Biochemist: The target is the iron-binding protein IscA from Desulfarculaceae: MMEVTPAASEALKAVMAEKNLEPPIRIFLQSGCSGSQLAMGVDQARDGDDTYDVDGISYVIEAKLAEVVGDMKLDYLTDAEQQGFMLSSSKPLPQPESSSCGSCSSCGC

The starting minibinder is: SPHPSANPAAQAVIYLIDNGKFKAAYELLKRIVAAGAMSEEDADVVEDAYDEAYEEAKDENEEARMYYLQFLLSLYAYKKKLKALKNS

Co-folded model of the target and the binder:
């Protein structure tokens, strides 16, 4: 299940219309130095994707990933300290395993 | 020189985009946005650079596609933040 706030849908639609981008929007796991985060990109649906339609926009996610993250929420934050899009999950994201035996434990990325 | 009015932070992002370093460009953009180190005009110039790179690379470069929407959304929010500060 995916929730998209009205503010997020409106902002996303504005960006897509300006650039003539068309759904679907793929939600995927993007690894960083300090952990994984959910990200969005324009991509075609593939076999085995879960599909969510919210406010006329189609979102796709690999079914295995959808099962791992649980419920998702896309929000557009307008707090004085932070403004921007936030994509969150109800379950903790899987963390990538490093190939090192622990030599890079202090990476702050 | 592509944009003499663009500040060094914007020029660094454009350099990375032009060299196909889309992940690095996005990571740098996030730092610049957090610091408030670009004007709205600089943000437009950076956006135009990725628009061009995206059209050239989208069919053959997954990284270009993976970061484009994220890039656009970050700039959209940043420009709205700048406009809100101007109005207050």
């Amino acid at each position: 299940m995916m929730e998209v706030t009205p503010a997020a849908s409106e902002a996303l639609k504005a960006v897509m219309a300006e650039k003539n981008l068309e759904p679907p929007i793929r939600i995927f796991l993007q690894s960083g130095c300090s952990g994984s985060q959910l990200a969005m990109g324009v991509d075609q649906a593939r076999d085995g994707d879960d599909t969510y339609d919210v406010d006329g926009i189609s979102y796709v996610i690999e079914a295995k990933l959808a099962e791992v993250v649980g419920d998702m929420k896309l929000d557009y934050l307008t707090d004085a300290e932070q403004q921007g899009f936030m994509l969150s999950s109800s379950k903790p994201l899987p963390q990538p395993e490093s190939s090192s035996c622990g030599s890079c434990s202090s990476c702050g990325c | 020189s592509p944009h003499p009015s663009a500040n060094p932070a914007a020029q660094a992002v454009i350099y990375l985009i032009d060299n196909g370093k889309f992940k690095a460009a996005y990571e740098l953009l996030k730092r610049i946005v957090a610091a408030g180190a670009m004007s709205e005009e600089d943000a437009d110039v950076v956006e135009d650079a990725y628009d061009e790179a995206y059209e050239e690379a989208k069919d053959e470069n997954e990284e270009a596609r993976m970061y484009y929407l994220q890039f656009l959304l970050s700039l959209y929010a940043y420009k709205k933040k700048l406009k809100a500060l101007k109005n207050s």

Structural biologist: All the structures and binding effects we discuss are computed, not measured.

Biochemist: What do the binder substitutions His3Tyr, Pro4Ser, Asn7Ser and Gln70Gly do?

Structural biologist: The first three change loop residues with no lasting target contact, while Gln70, in helix 4, rests against target Ala39. The design ranks level with the start, which stays. Gly70 only grazes target Met40, and binder helix 2 gains contacts with target Gln30 and Gln37, perhaps offsetting those that helix 4 loses.

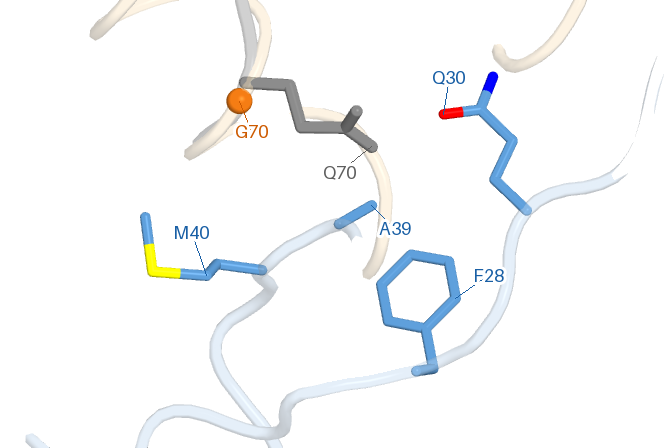
Gln70Gly near target Ala39 and Met40, with the old side chain gray, the new one orange and target residues blue. Throughout, dashed lines are the polar contacts of just the one model drawn; the discussion ignores those that don't recur across predictions.

Biochemist: How about Glu47Asp with Tyr76Leu?

Structural biologist: Glu47, in helix 3, forms a salt bridge with target Lys19. Binder Tyr76, in helix 4, covers the target's Ala11, Val15 and Tyr76. Predicted affinity is far lower. Asp47 keeps the bridge but packs less, and Leu76 misses the target's tyrosine. Either shortening could contribute.

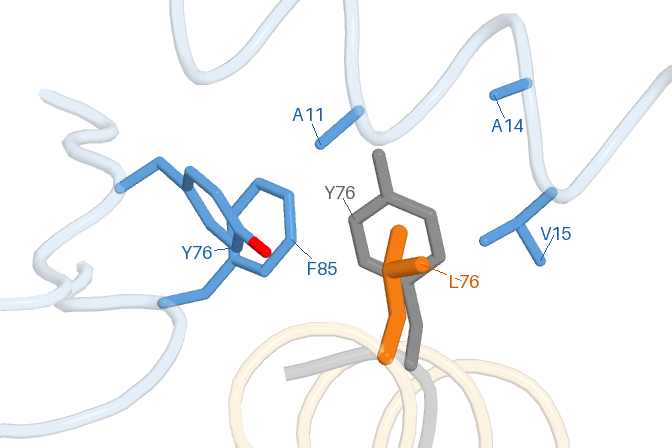
Binder Tyr76Leu beside target Ala11, Val15 and Tyr76.

Biochemist: And Glu27Met, Glu62Tyr, Gln70Gly and Ala84Lys?

Structural biologist: Of the old residues, only Gln70 steadily touches the target, at Ala39. This design is superior by the score and becomes the best design so far, carrying all four substitutions forward. Met27, in helix 2, meets target Gln30. In helix 4, Tyr62 brushes target Arg26, Asp43 and Arg46, while Lys84 hydrogen-bonds to target Gln83 and the Thr78 backbone. Gly70 brings no gain alongside the earlier loop changes, so the added contacts may matter more, though none can be singled out.

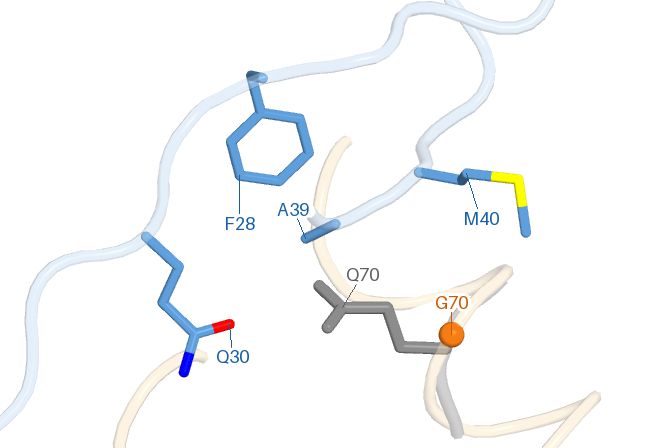
Gln70Gly with target Phe28, Gln30, Ala39 and Met40.

Biochemist: From there, what happens with Asp51Met and Leu69Met?

Structural biologist: Asp51, in helix 3, pairs with target Lys19, and Leu69, in helix 4, sits in a pocket of target Leu12, Ile25, Met40 and Gly41. The design ranks worse. Met69 still finds hydrophobic partners, now including target Met16 and Leu21, but Met51 makes no lasting contact. The lost salt bridge is a plausible cause.

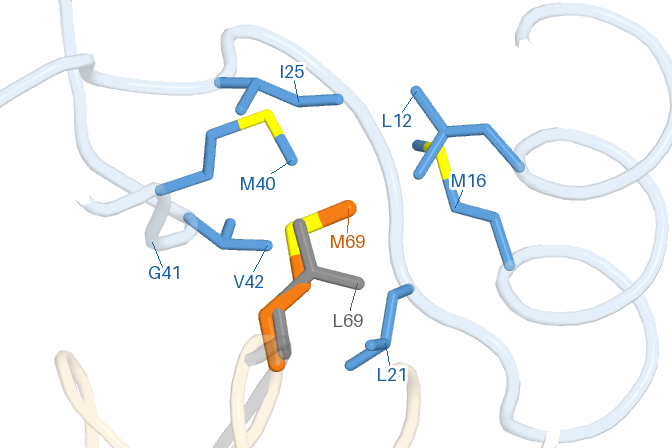
Leu69Met among target Leu12, Met16, Leu21 and Ile25.

Biochemist: What about Tyr67Phe and Leu69Phe?

Structural biologist: Tyr67, in helix 4, lies against target Phe28 and Gln30, and Leu69 occupies that pocket. Predicted affinity is essentially unchanged, so neither is kept. Phe67 retains both partners without the hydroxyl, and Phe69 extends to target Val15, Met16, Leu21 and Val42. The pocket seems to have room for a ring, but wider contact need not mean a better design.

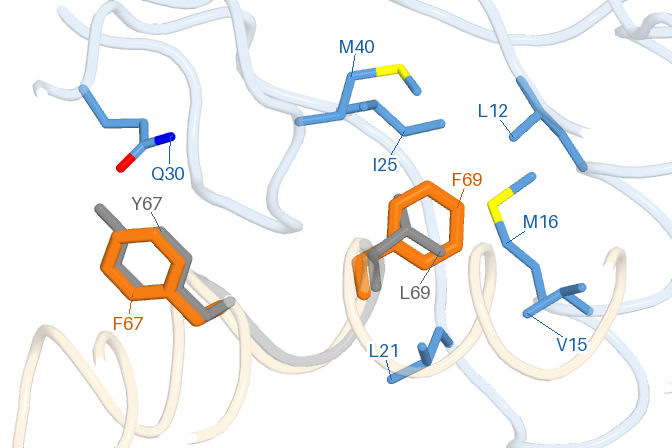
Leu69Phe and Tyr67Phe with target Leu12, Val15, Met16 and Gln30.

Biochemist: How does Glu47Asp fare with Tyr76Trp?

Structural biologist: Glu47 bridges to target Lys19, and binder Tyr76 touches target Ala11, Val15 and Tyr76. By the model, this design is less likely to bind. Trp76 keeps those partners and Asp47 the bridge, but packing against target Lys19 is reduced, and binder Arg65 loses its salt bridge to target Asp43. The larger ring may shift helix 4, or the shorter acid may be responsible.

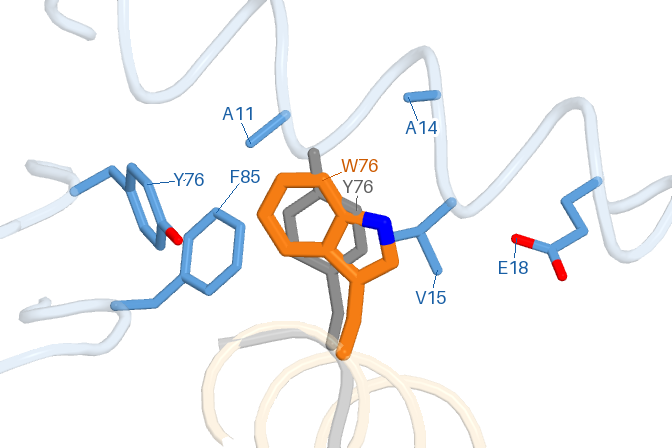
Binder Tyr76Trp near target Ala11, Val15 and Tyr76.

Biochemist: What do Lys30Arg and Tyr62Lys change?

Structural biologist: Lys30, in helix 2, hydrogen-bonds to target Gln37, and Tyr62 skims the charged patch of target Arg26, Asp43 and Arg46. The ranking hardly moves, and the best design so far stays. Arg30 preserves the hydrogen bond. Lys62 sits near the equally positive target Arg46, and binder Arg65 loses its bridge, so this patch appears forgiving.

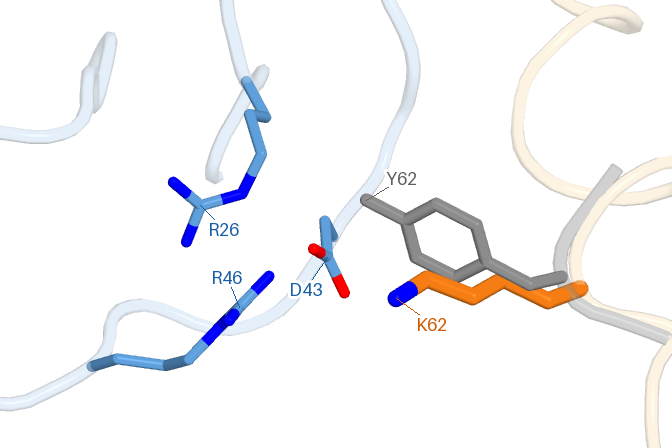
Tyr62Lys facing target Arg26, Asp43 and Arg46.

Biochemist: And Lys23Arg, Lys30Ser, Tyr62Gln and Ala77Ile together?

Structural biologist: From helix 2, Lys23 bonds to the target's Ser31 backbone and Lys30 to its Gln37. Tyr62 borders the charged patch, and Ala77, in helix 4, touches target Gln83. The result is inferior by the score. Gln62 bonds to target Asp43, and Ile77 adds target Tyr76, Gly84 and Phe85. However, both helix 2 hydrogen bonds disappear and binder Leu69 loses some packing, which probably outweighs the gains.

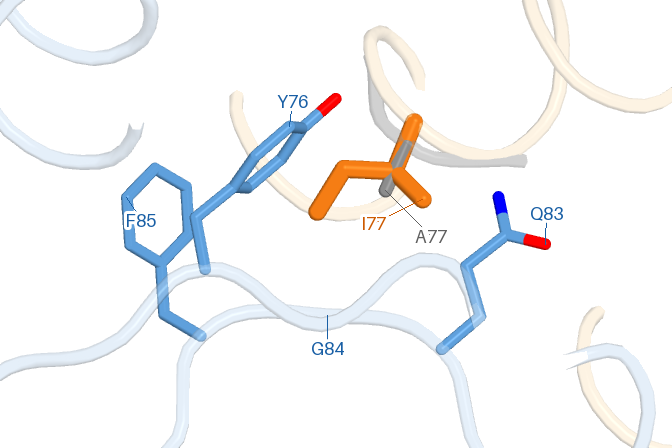
Ala77Ile beside target Tyr76, Gln83, Gly84 and Phe85.

Biochemist: What comes of Tyr62Arg with Lys80Ala?

Structural biologist: Both old residues make only glancing contact, Tyr62 with the charged patch and Lys80, in helix 4, with target Tyr76 and Gln83. Predicted affinity is lower. Arg62 bridges to target Asp43 but approaches the positive Arg26 and Arg46 there. Ala80 no longer reaches target Tyr76, and binder Tyr76 loses both that residue and target Ala11. Since a positive charge at 62 is tolerated in the lysine design, the lost packing may matter more.

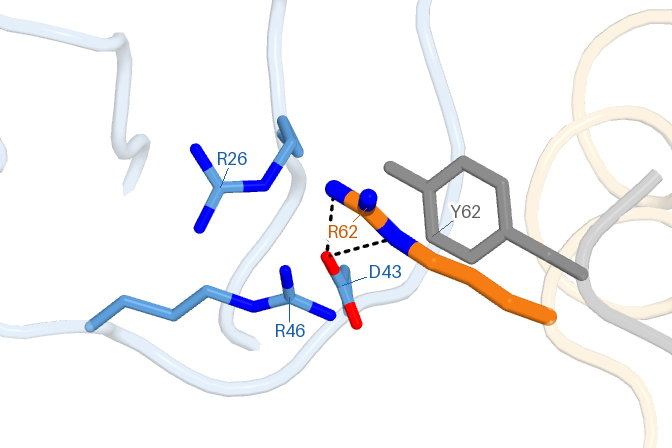
Tyr62Arg with target Arg26, Asp43 and Arg46.

Biochemist: How about Tyr76Ile and Lys80Arg?

Structural biologist: Binder Tyr76 spans target Ala11, Val15 and Tyr76, while Lys80 lightly touches that same tyrosine and target Gln83. This pair ranks worse. Arg80 gains a hydrogen bond to target Tyr76, but Ile76 reaches only target Val15. A short, branched side chain apparently cannot cover the surface that the ring does.

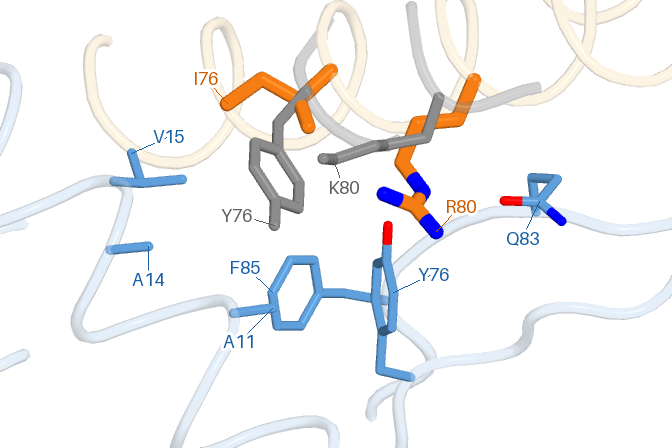
Binder Tyr76Ile and Lys80Arg near target Val15, Tyr76 and Gln83.

Biochemist: What happens with Tyr54Trp and Leu69Phe?

Structural biologist: Tyr54, in helix 3, leans on target Leu21, and Leu69 sits in its hydrophobic pocket. The model finds this design about as likely to bind, and it is not carried forward. Trp54 keeps the same partner, while Phe69 again touches more of the pocket. Both sites seem to accept larger hydrophobic residues without needing them.

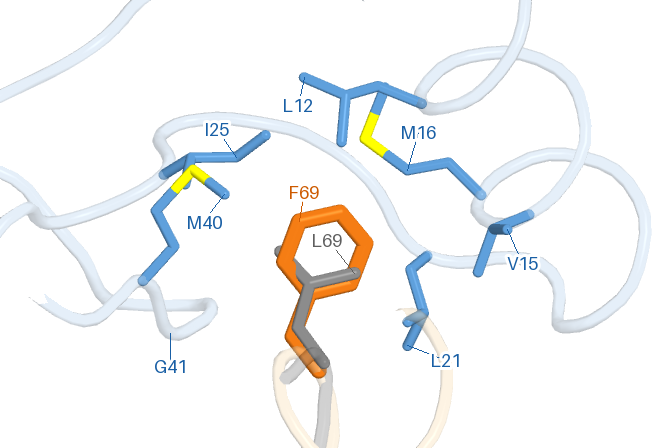
Leu69Phe among target Leu12, Met16, Ile25 and Met40.

Biochemist: And Tyr54Phe, Arg65Lys, Tyr76Arg and Lys81Gln?

Structural biologist: Tyr54 touches target Leu21. Along helix 4, Arg65 pairs with target Asp43, Tyr76 covers the surface around target Val15, and Lys81 meets target Gln83. By the score, the design is inferior. Phe54 and Lys65 preserve their contacts, and Gln81 adds hydrogen bonds. Arg76 bridges to target Glu18, but it nears the target's positive Lys19 and gives up its Ala11 and Tyr76. A salt bridge seems a poor exchange for that aromatic packing.

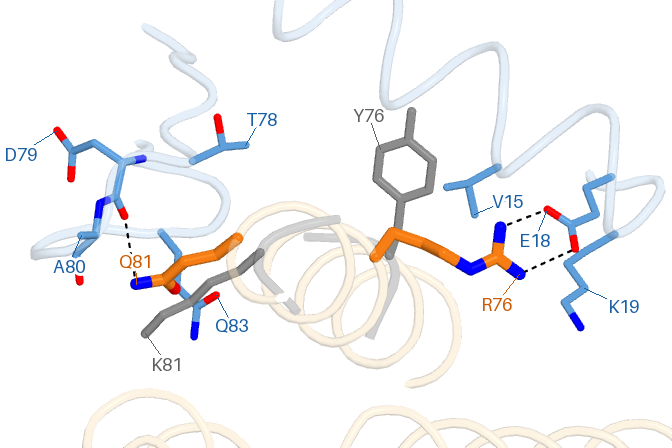
Binder Tyr76Arg and Lys81Gln with target Glu18, Lys19, Asp79 and Gln83.

Biochemist: What about Tyr62Met, Met66Ala, Leu69Met and Leu73Glu?

Structural biologist: All lie in helix 4. Tyr62 borders the charged patch and Leu69 fills the pocket. Met66 contacts target Arg26, Phe28, Gly41 and Asp43, and Leu73 nestles against target Leu12, Val15 and Phe85. The design is far less likely to bind, by the model. It cannot be placed reliably on the target, so its contacts are unknown. Burying glutamate among hydrophobic residues is a likely cost, and trimming Met66 may add to it.

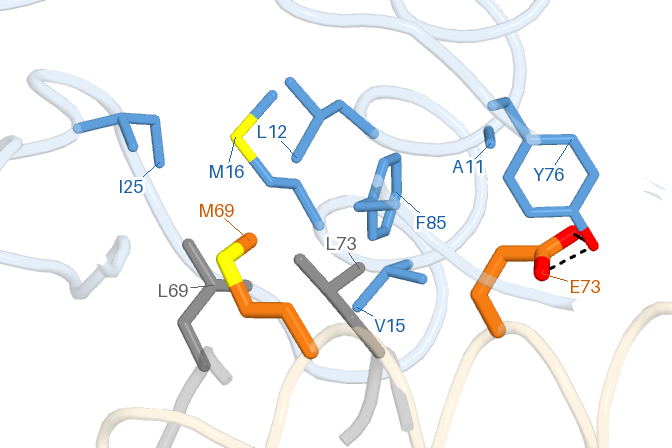
Leu69Met and Leu73Glu with target Leu12, Val15, Ile25 and Phe85.

Biochemist: How do Tyr62Gln, Met66Asp, Tyr67Trp and Lys84Arg fare?

Structural biologist: Tyr62 and Met66 adjoin the charged patch, Met66 and Tyr67 share target Phe28, and Lys84 bonds to target Thr78 and Gln83. Predicted affinity is about the same, so the best design so far stands. Asp66 bridges to target Arg26, though close to the negative target Asp43. Gln62 bonds to target Arg46, Trp67 adds target Ala39, and Arg84 holds target Gln83. The new polar contacts may compensate for lost packing.

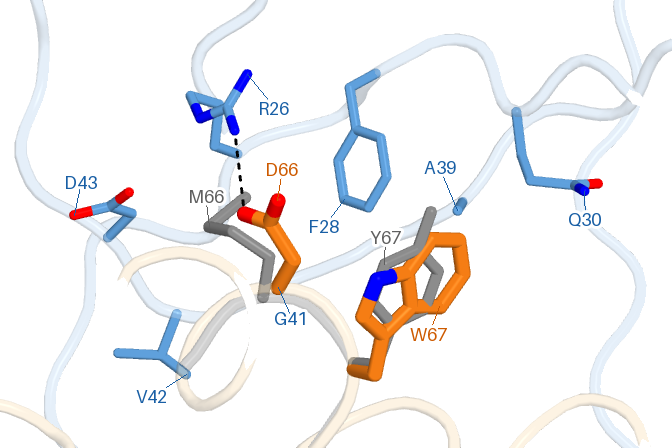
Met66Asp and Tyr67Trp beside target Arg26, Phe28, Ala39 and Asp43.

Biochemist: What do Ala9Pro and Lys86Arg do?

Structural biologist: Neither Ala9, in helix 1, nor Lys86, in helix 4, has a persistent target contact. Predicted affinity is higher, making this the best design so far, with both substitutions retained. The new residues make no steady contact either, so the interface does not explain the gain. Proline might stabilize the beginning of helix 1, but that is conjecture, and its effect cannot be separated from the arginine's.

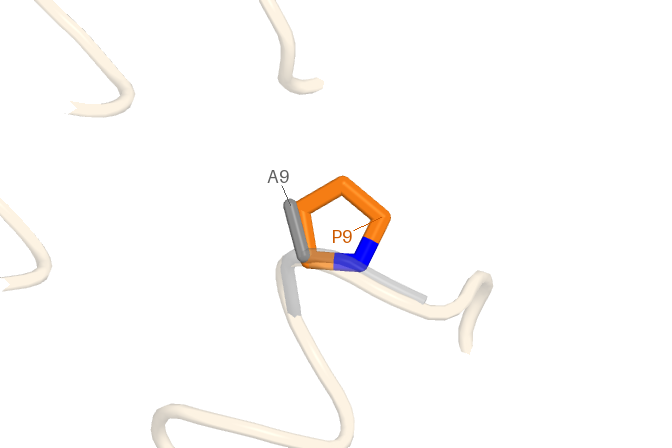
Ala9Pro, with no target residue near enough to be drawn.

Biochemist: On that background, what about Leu69Asn and Leu72Ile?

Structural biologist: Leu69 still occupies the pocket, and Leu72, a turn along helix 4, touches target Val15 and Lys19. The design ranks far worse. Asn69 bonds to the backbone of target Gly41 but leaves target Leu12, Ile25 and Met40, while Ile72 trades target Val15 for Leu21. The helix 2 hydrogen bonds also vanish. A polar amide probably suits this pocket poorly, though the branched Ile72 may share the blame.

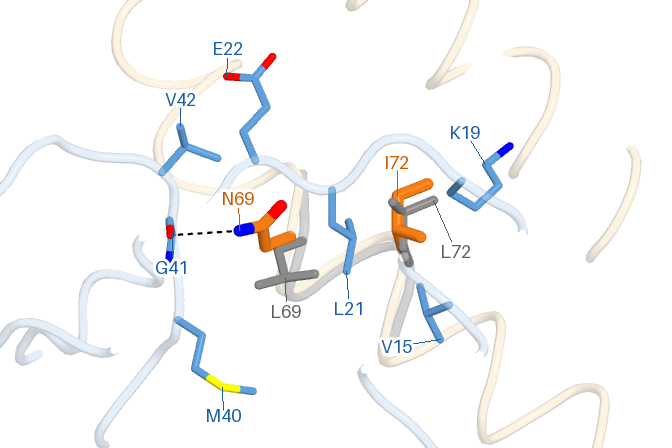
Leu69Asn and Leu72Ile near target Val15, Lys19, Leu21 and Gly41.

Biochemist: And Tyr67Val, Tyr68Phe, Lys81Leu and Lys84Leu?

Structural biologist: In helix 4, Tyr67 lies on target Phe28 and Gln30, Tyr68 on target Leu21, and Lys81 on target Gln83. Lys84 bonds to target Thr78 and Gln83. This design is far inferior by the score. Phe68 and Leu81 keep their partners, but Val67 merely grazes target Gln30 and Leu84 loses contact. Removing the ring at 67, the hydrogen bonds at 84, or both could account for it.

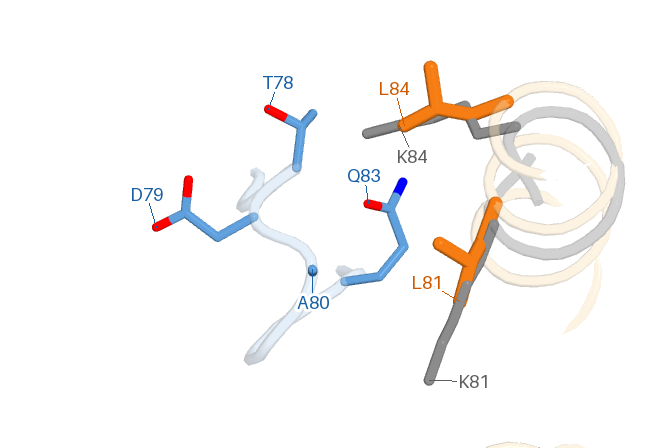
Lys81Leu and Lys84Leu with target Thr78, Asp79, Ala80 and Gln83.

Biochemist: What follows from Glu56Lys, Tyr62Pro, Met66Lys and Leu69Ile?

Structural biologist: Glu56, in helix 3, has no regular target partner. In the best design so far, Tyr62 hydrogen-bonds to target Asp43 and Arg46, Met66 spreads over target Arg26, Phe28, Gly41 and Asp43, and Leu69 fills the pocket. The design ranks worse. Neither Lys56 nor Pro62 engages the target, Lys66 keeps only target Phe28, and Ile69 misses target Ile25. These losses probably add up.

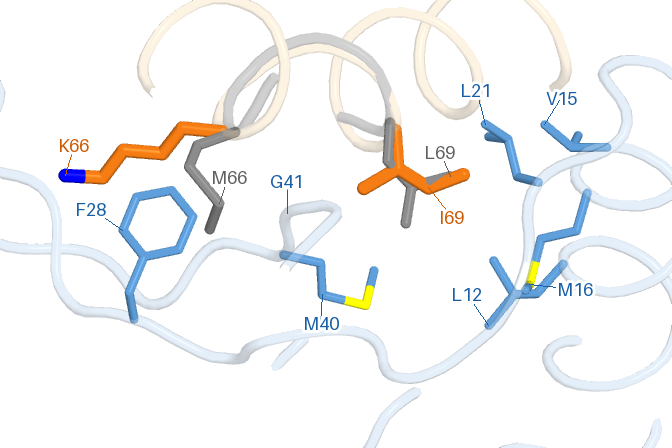
Leu69Ile and Met66Lys among target Leu12, Phe28, Met40 and Gly41.

Biochemist: Which design is best overall?

Structural biologist: The one combining Ala9Pro, Glu27Met, Glu62Tyr, Gln70Gly, Ala84Lys and Lys86Arg. It ranks far better than the start, and its interface is predicted with confidence: SPHPSANPPAQAVIYLIDNGKFKAAYMLLKRIVAAGAMSEEDADVVEDAYDEAYEEAKDENYEARMYYLGFLLSLYAYKKKLKKLRNS

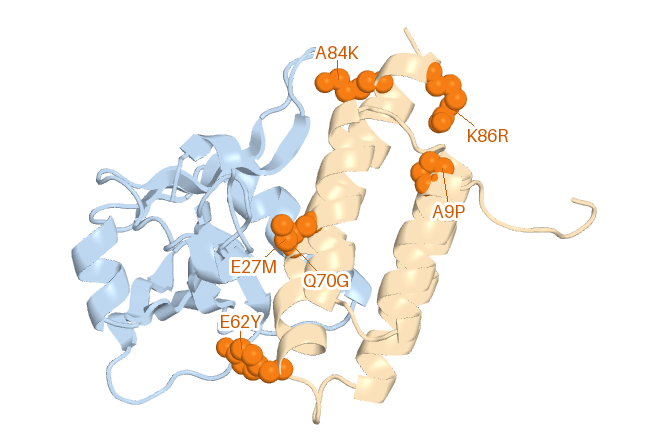
The whole final complex, with the target pale blue, the binder pale orange and side chains that differ from the start as orange spheres.

Biochemist: So what does this target want from a binder?

Structural biologist: The substitutions come in groups, so individual preferences are inferred. The predictions favor a hydrophobic face on helix 4, with Leu69, Leu72 and Leu73 covering the target's Leu12, Val15, Ile25 and Phe85. Phenylalanine also fits at 69. They favor tyrosine at binder position 76, an aromatic ring at 67 against target Phe28, and rings at 54 and 68 beside target Leu21.

Around that core, they favor binder Glu47 and Asp51 for target Lys19, and long hydrogen-bond donors at 23, 30 and 84 for target Ser31, Gln37 and Gln83, respectively. Binder position 62 is more permissive, and 66 accepts methionine or, with accompanying changes, aspartate. They disfavor polar or charged residues at 69 and 73, replacing the binder's Tyr76, and giving up the surrounding polar contacts for extra hydrophobic side chains.